# Mutating a minibinder against a DUF664 domain-containing protein

The target is a DUF664 domain-containing protein from Nocardioides zhouii.

Target sequence: MPPPTTDLIRTALLDCVTTSDDLVRDELLGWLDSKRRHVIAQVEAMPAEARRRTHVPSGWTPLGLVRHLTLDVERVWLRGAMAGEPVEIPQGYDGWVAPDGLSDEQVLQDYRDECREASAAVASMPLGQGLAWWFDGERPYSSLREVLLHVLVETTTPRRPPRHLP

Starting binder: MPALRLLRDGRNYRLFEAISADGRRLYVRVARPATGPTRRRGVMYRPAAGSSFTPEEIEEIIREARRR

The two are predicted to dock like this:
Amino acid sequence: MPPPTTDLIRTALLDCVTTSDDLVRDELLGWLDSKRRHVIAQVEAMPAEARRRTHVPSGWTPLGLVRHLTLDVERVWLRGAMAGEPVEIPQGYDGWVAPDGLSDEQVLQDYRDECREASAAVASMPLGQGLAWWFDGERPYSSLREVLLHVLVETTTPRRPPRHLP
Amino acid sequence: MPALRLLRDGRNYRLFEAISADGRRLYVRVARPATGPTRRRGVMYRPAAGSSFTPEEIEEIIREARRR
Repeated sequence: MPPPTTDLIRTALLDCVTTSDDLVRDELLGWLDSKRRHVIAQVEAMPAEARRRTHVPSGWTPLGLVRHLTLDVERVWLRGAMAGEPVEIPQGYDGWVAPDGLSDEQVLQDYRDECREASAAVASMPLGQGLAWWFDGERPYSSLREVLLHVLVETTTPRRPPRHLP
Repeated sequence: MPALRLLRDGRNYRLFEAISADGRRLYVRVARPATGPTRRRGVMYRPAAGSSFTPEEIEEIIREARRR
């Protein structure tokens, strides 16, 4: 039976590592939240008529981007792939479209709500937690750390091809 | 309960087609069983064009697909 001092040292080292991972997870969520707020603020600062128009060669609109971040990024990766909640996948580029029937304010509020739910879904998850879902294709992530980095990158520099192709 | 038919047995997930009695269809992708700590296998789904399902119907279909 190992001496009590050795067990205490090993336990303290394990607690230290666990606390550090929790701090990294929380820091990543904090950075993500900062970028989420930035997206919202940029769209809110735009004239209303500009929010649903194309401003880039890739063809997405500012509110379309917000919709994509809601449906294809926050919901799919955090609530779906990490937490294992069932998620509806938009067909093709449908997730990039802010529906005419939703006001600008509702599109933005849906994003806020999704961000809150997505953060809650992973708030206590170990940084090394494996995924509950794997897409076939280009980004075989293995942990919450990698998924949070992916979500952060997508929020700041969204890519044109949707990852939900059939 | 809609009838489930396995359409594809892939490396990362199985694809089912759930067909209701009135002909509505739901495509359901269920993660293959994991050996890790998660108890719930992830599910991605999409109704076929022209089909719509209530949240209760979707939850029941998903529960059954996860048993397979």

All structures and binding outcomes here are computed, not measured.

## R41P

Binder R41 sits in a loop and only grazes target G84 and A132. Proline here is predicted to destabilize the complex severely, so the starting binder remains the running best. The mutant cannot be placed reliably on the target. Since the arginine touches so little, the likely problem is that proline restricts the backbone and distorts the loop.

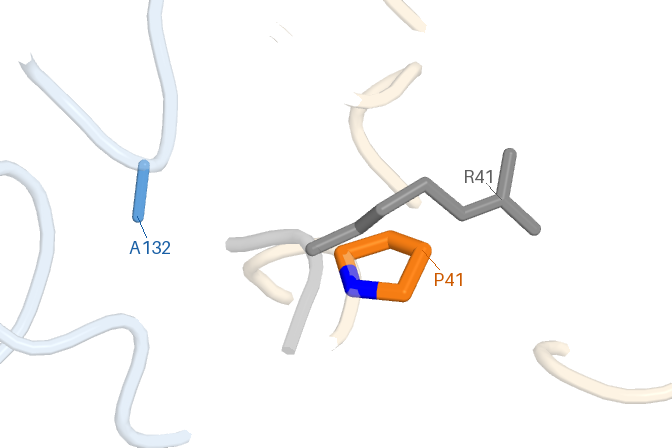
R41P near target A132, with the old side chain in gray, the new one in orange and the target in blue. Throughout, dashed lines are the polar contacts of just the one model drawn; the discussion ignores those that don't recur across predictions.

## R40K+P47R

Binder loop residue R40 brushes target G84 and A132, while P47, on strand 4, rests against target E88. Together the mutations are predicted to stabilize the complex, and this mutant becomes the running best. K40 settles against target G84, R47 forms a salt bridge with E88, and binder N12 gains a hydrogen bond to target R139. The new charge pair is a plausible reason, but neither mutation is tested alone.

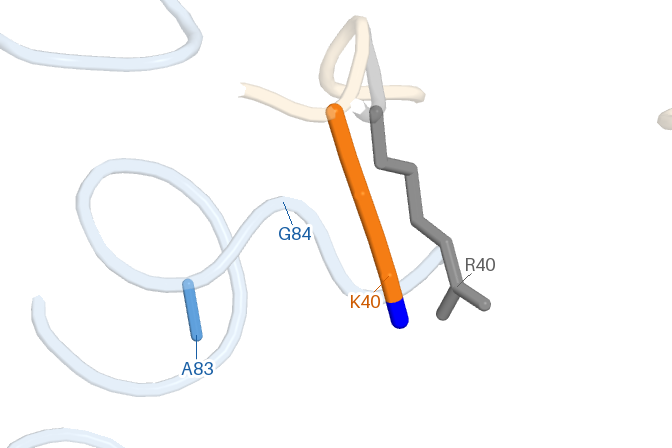
R40K beside target A83 and G84.

## R39S

Binder R39, in the same loop as K40, leans on target G130. The prediction for serine is a much less stable complex, so arginine stays. S39 makes no lasting contact, and binder N12 trades target W134, G137 and R139 for D136. Changes that far along the chain suggest that the long side chain helps set how the binder sits.

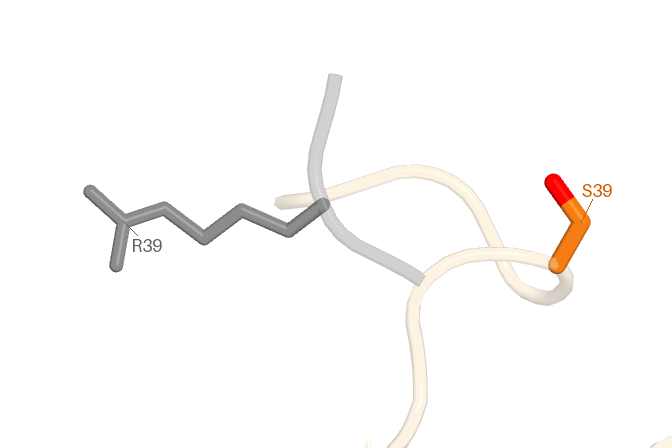
R39S, with the old binder laid onto the new pose and no target residue close enough to draw.

## M44L

From strand 4, binder M44 reaches into a hydrophobic patch made of target G80, V87, I89 and W133. Leucine is predicted to destabilize the complex strongly and is dropped. It still touches target V87, I89 and W133 and adds F135, but misses G80, while binder N12 loses contacts with target W134, F135 and R139. Flexible, unbranched methionine probably fits where branched leucine cannot, even though both are hydrophobic.

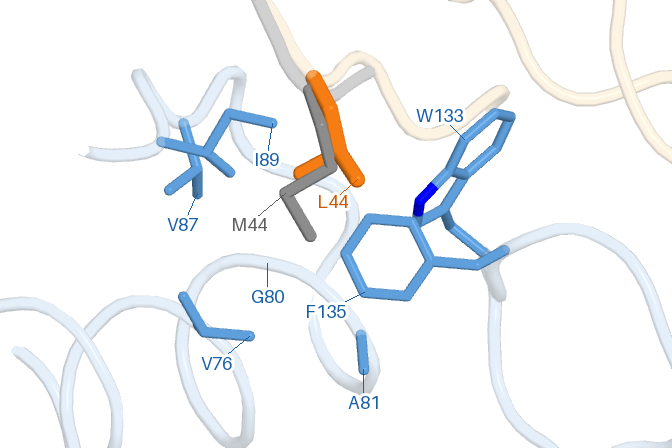
M44L among target V76, G80, A81, V87, I89, W133 and F135.

## V43N+I62K

Binder V43 on strand 4 and I62 on the helix both lie against target P86, and V43 also pairs its backbone with that of target V87. A large destabilization is predicted, and neither mutation is kept. No dependable binding arrangement emerges. Polar side chains probably make poor partners for the nonpolar proline ring, and asparagine favors strands less than valine does, but the two mutations' effects cannot be separated.

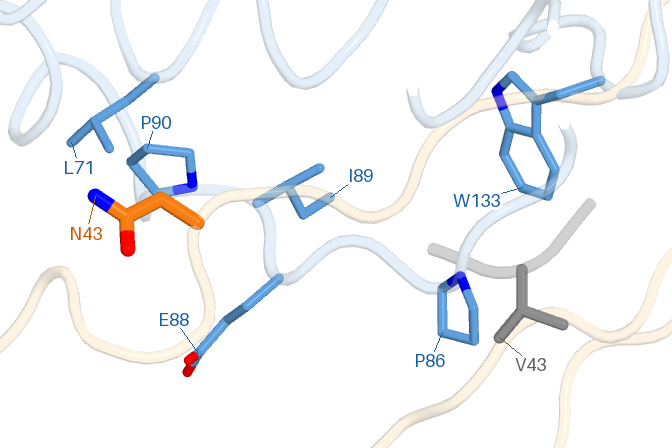
V43N laid onto the earlier design's pose, with target L71, P86, E88, I89, P90 and W133.

## R46M

Binder R46, also on strand 4, lies along target I89 and Q91. Swapping it for methionine is predicted to destabilize the complex greatly, so R46 is retained. The mutant has no trustworthy pose from which to read contacts. Methionine is also long and flexible, which suggests that arginine's charged, hydrogen-bonding tip is what matters.

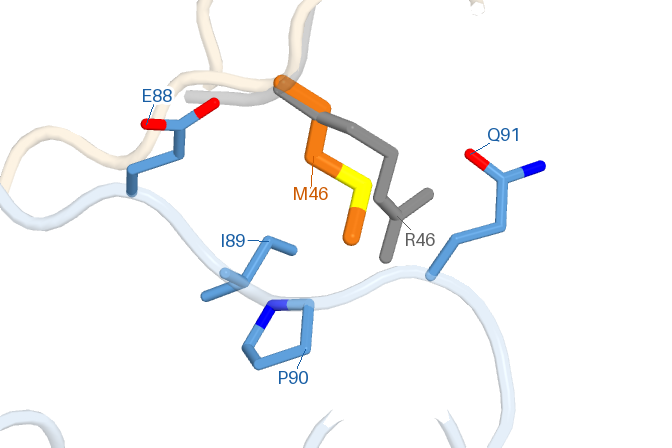
R46M laid onto the earlier design's pose, with target E88, I89, P90 and Q91.

## R29F

On strand 3, binder R29 contacts target W133. Phenylalanine is predicted to stabilize the complex and joins the running best. Its ring meets target I89, F135 and P166, nonpolar surroundings that probably suit it better than they suit a charge. Binder Y13 also picks up target F135, and binder R11 and N12 make backbone hydrogen bonds to target D136 as N12 lets go of W134, G137 and R139.

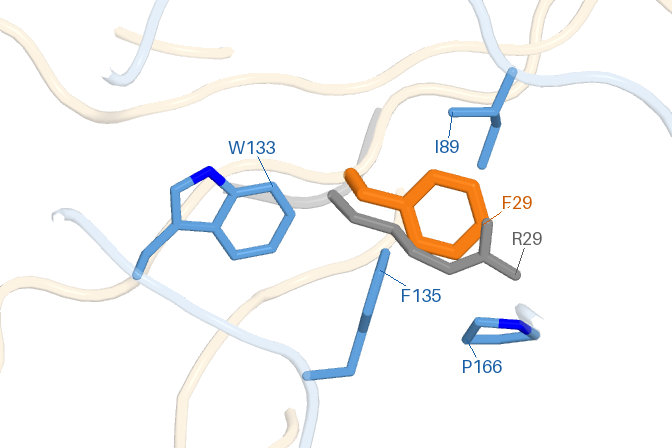
R29F with target I89, W133, F135 and P166.

## F29Y+A31V

Binder F29 touches target I89, F135 and P166, and its strand neighbor A31 touches target W133. Enlarging both is predicted to destabilize the complex sharply, leaving the running best as it is. Y29 contacts target W133 and F135, and V31 stays on W133. Binder Y13, M44 and R46 lose their respective contacts with target W133, F135 and P166. The added hydroxyl, the bulkier valine or both may disturb a closely fitted cluster.

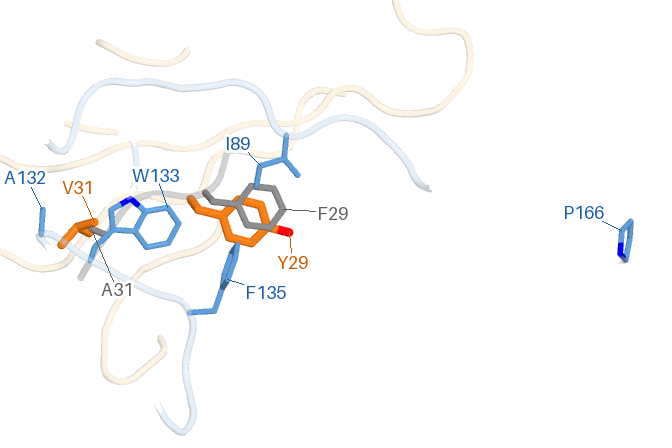
F29Y+A31V with target I89, A132, W133, F135 and P166.

## P33R

Binder P33 is a loop residue with no persistent target contact. With arginine here, the complex is predicted to be more stable, and the mutation is carried forward. R33 makes no persistent contact either, but binder T35 gains a hydrogen bond to the backbone of target A132, binder P37 meets target A83, and binder F29 reaches target W133. The benefit looks indirect: removing proline may let the loop settle against the target.

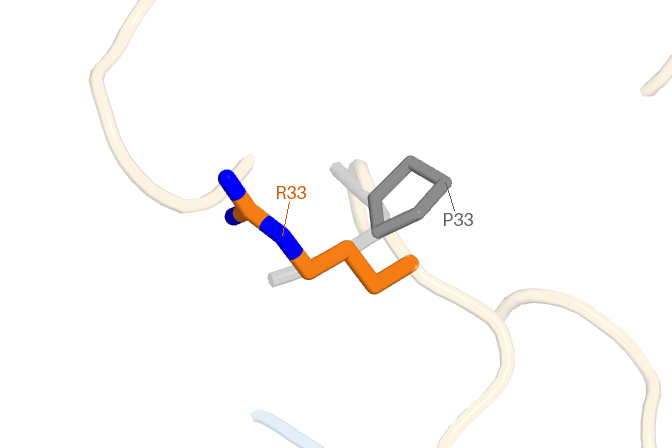
P33R, with no target residue near enough to show.

## T38S

Binder loop residue T38 skims target A83 and G84. Serine leaves predicted stability about the same and is not adopted. S38 lightly touches only A83, so threonine's extra methyl group seems to contribute little.

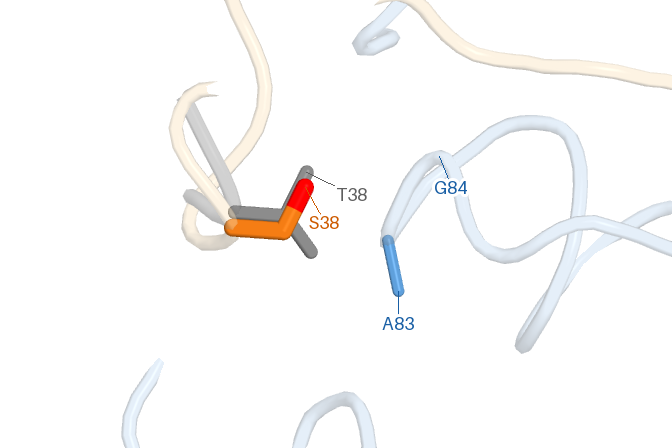
T38S next to target A83 and G84.

## R11K

Binder R11, in a loop, hydrogen-bonds through its backbone to target D136. Lysine is predicted neither to stabilize nor to destabilize the complex appreciably, and the running best keeps R11. K11 makes the same bond, as expected for an interaction that does not use the side chain.

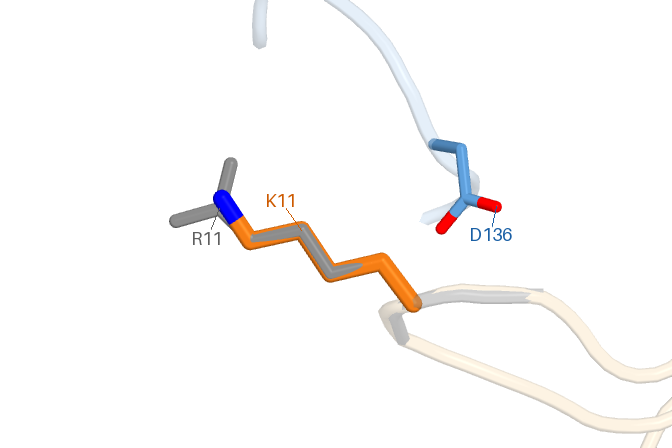
R11K beside target D136.

## G10R+R11K

Binder G10 has only a glancing contact with target D136, which the backbone of neighboring R11 holds. This pair is predicted to destabilize the complex and is discarded. R10 presses against D136, K11 keeps the backbone bond, and binder I62 gains contact with target P86, so the contacts do not explain the loss. Because R11K alone is neutral, G10R is the likely cause, perhaps because the loop needs glycine's backbone freedom.

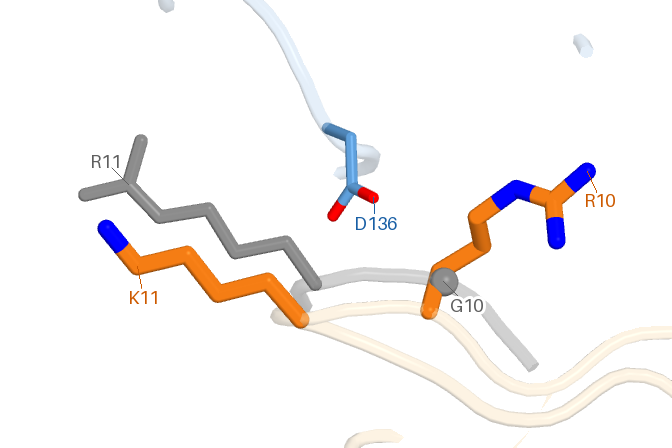
G10R+R11K beside target D136.

## A3R

Binder A3, on strand 1, has no regular partner on the target. Predicted stability is essentially unchanged with arginine, so alanine stays. R3 finds no partner either, which probably explains why the extra size and charge are tolerated.

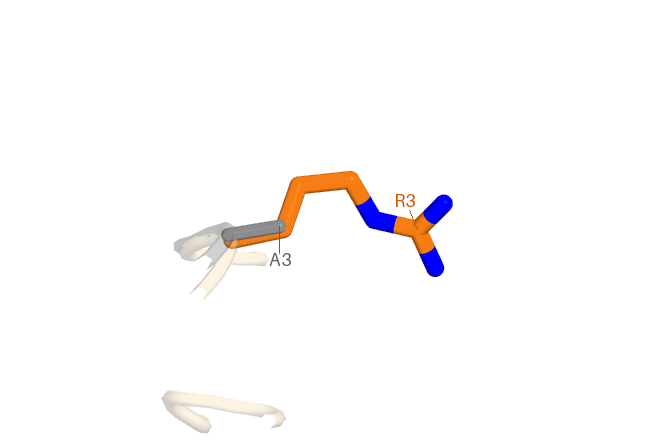
A3R, with no target residue within drawing range.

## V43A

Binder V43 covers target P86 and shares a backbone hydrogen bond with target V87. Trimming it to alanine is predicted to destabilize the complex heavily, and valine is kept. A43 preserves both interactions, but binder Y45 loses target P86, and binder P37 loses target A83 and M125. Valine's bulk and strand preference probably support the surrounding packing, a reading that also fits V43N+I62K.

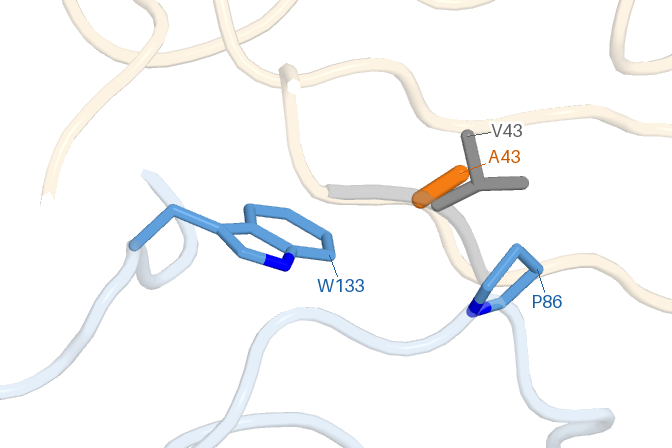
V43A with target P86 and W133.

## R8K+A49P

Binder R8, on strand 1, forms a salt bridge with target D136, while loop residue A49 makes no sustained contact. The double mutant is predicted to be about as stable in complex as the running best and is not taken up. K8 only just reaches D136, and P49 stays off the target. Either the salt bridge is worth little or the proline offsets its loss.

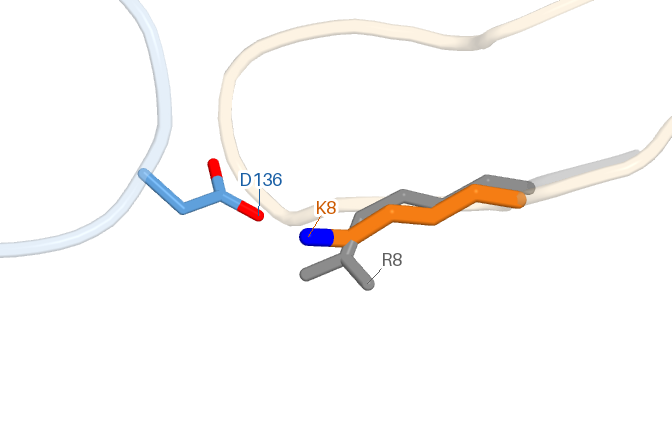
R8K near target D136.

## A49P

Here binder A49, which does not engage the target, is mutated alone. No real change in the complex's stability is predicted, and the running best stands. P49 again has no lasting contact. Its neutrality suggests that it hides no penalty in the double mutant, and that binder R8's salt bridge is dispensable.

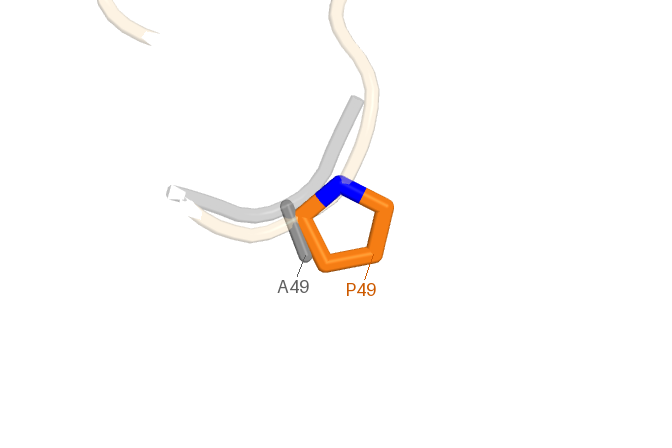
A49P, with no target residue close enough to appear.

## The overall best: R29F+P33R+R40K+P47R

With these four mutations, the binder is predicted to form a far more stable complex than the starting design does, and its interface is modelled with confidence.

Final binder: MPALRLLRDGRNYRLFEAISADGRRLYVFVARRATGPTRKRGVMYRRAAGSSFTPEEIEEIIREARRR

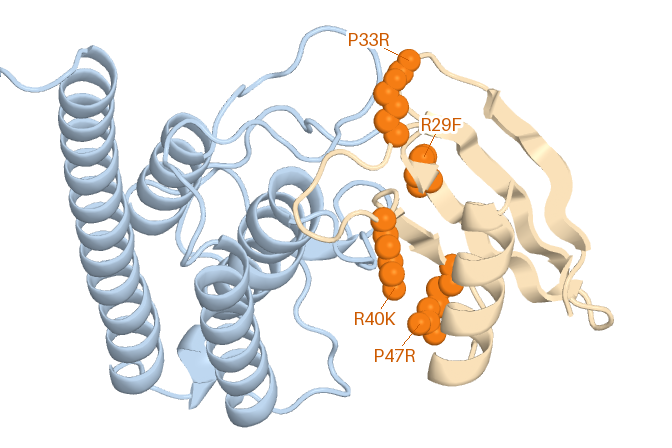
The whole final complex, with the target in pale blue, the binder in pale orange and the side chains of R29F+P33R+R40K+P47R as orange spheres.

## What this target wants from a binder

The predictions favor a binder strand that pairs with the backbone of target V87 and I89, here through V43 and Y45. Along that strand they favor valine at 43 over target P86, methionine at 44 in the hydrophobic patch around target W133, and arginine at 46, which in the final model hydrogen-bonds to target Q91 and the backbones of P90 and P166. A positive charge at binder position 47 complements target E88, although its benefit appears only together with R40K.

Beside the strand, the favored arrangement is aromatic binder F29 and Y13 against target W133 and F135, with small A31 alongside. Binder R11 and N12 hold target D136 through their backbones, and either arginine or lysine serves at 11.

The models disfavor shrinking binder V43, making positions 43 and 62 polar together, putting leucine at 44 or methionine at 46, and enlarging 29 and 31 together. Binder loops matter even where they touch little: arginine is preferred to proline at 33 and 41 and to serine at 39, and glycine appears preferable to arginine at 10.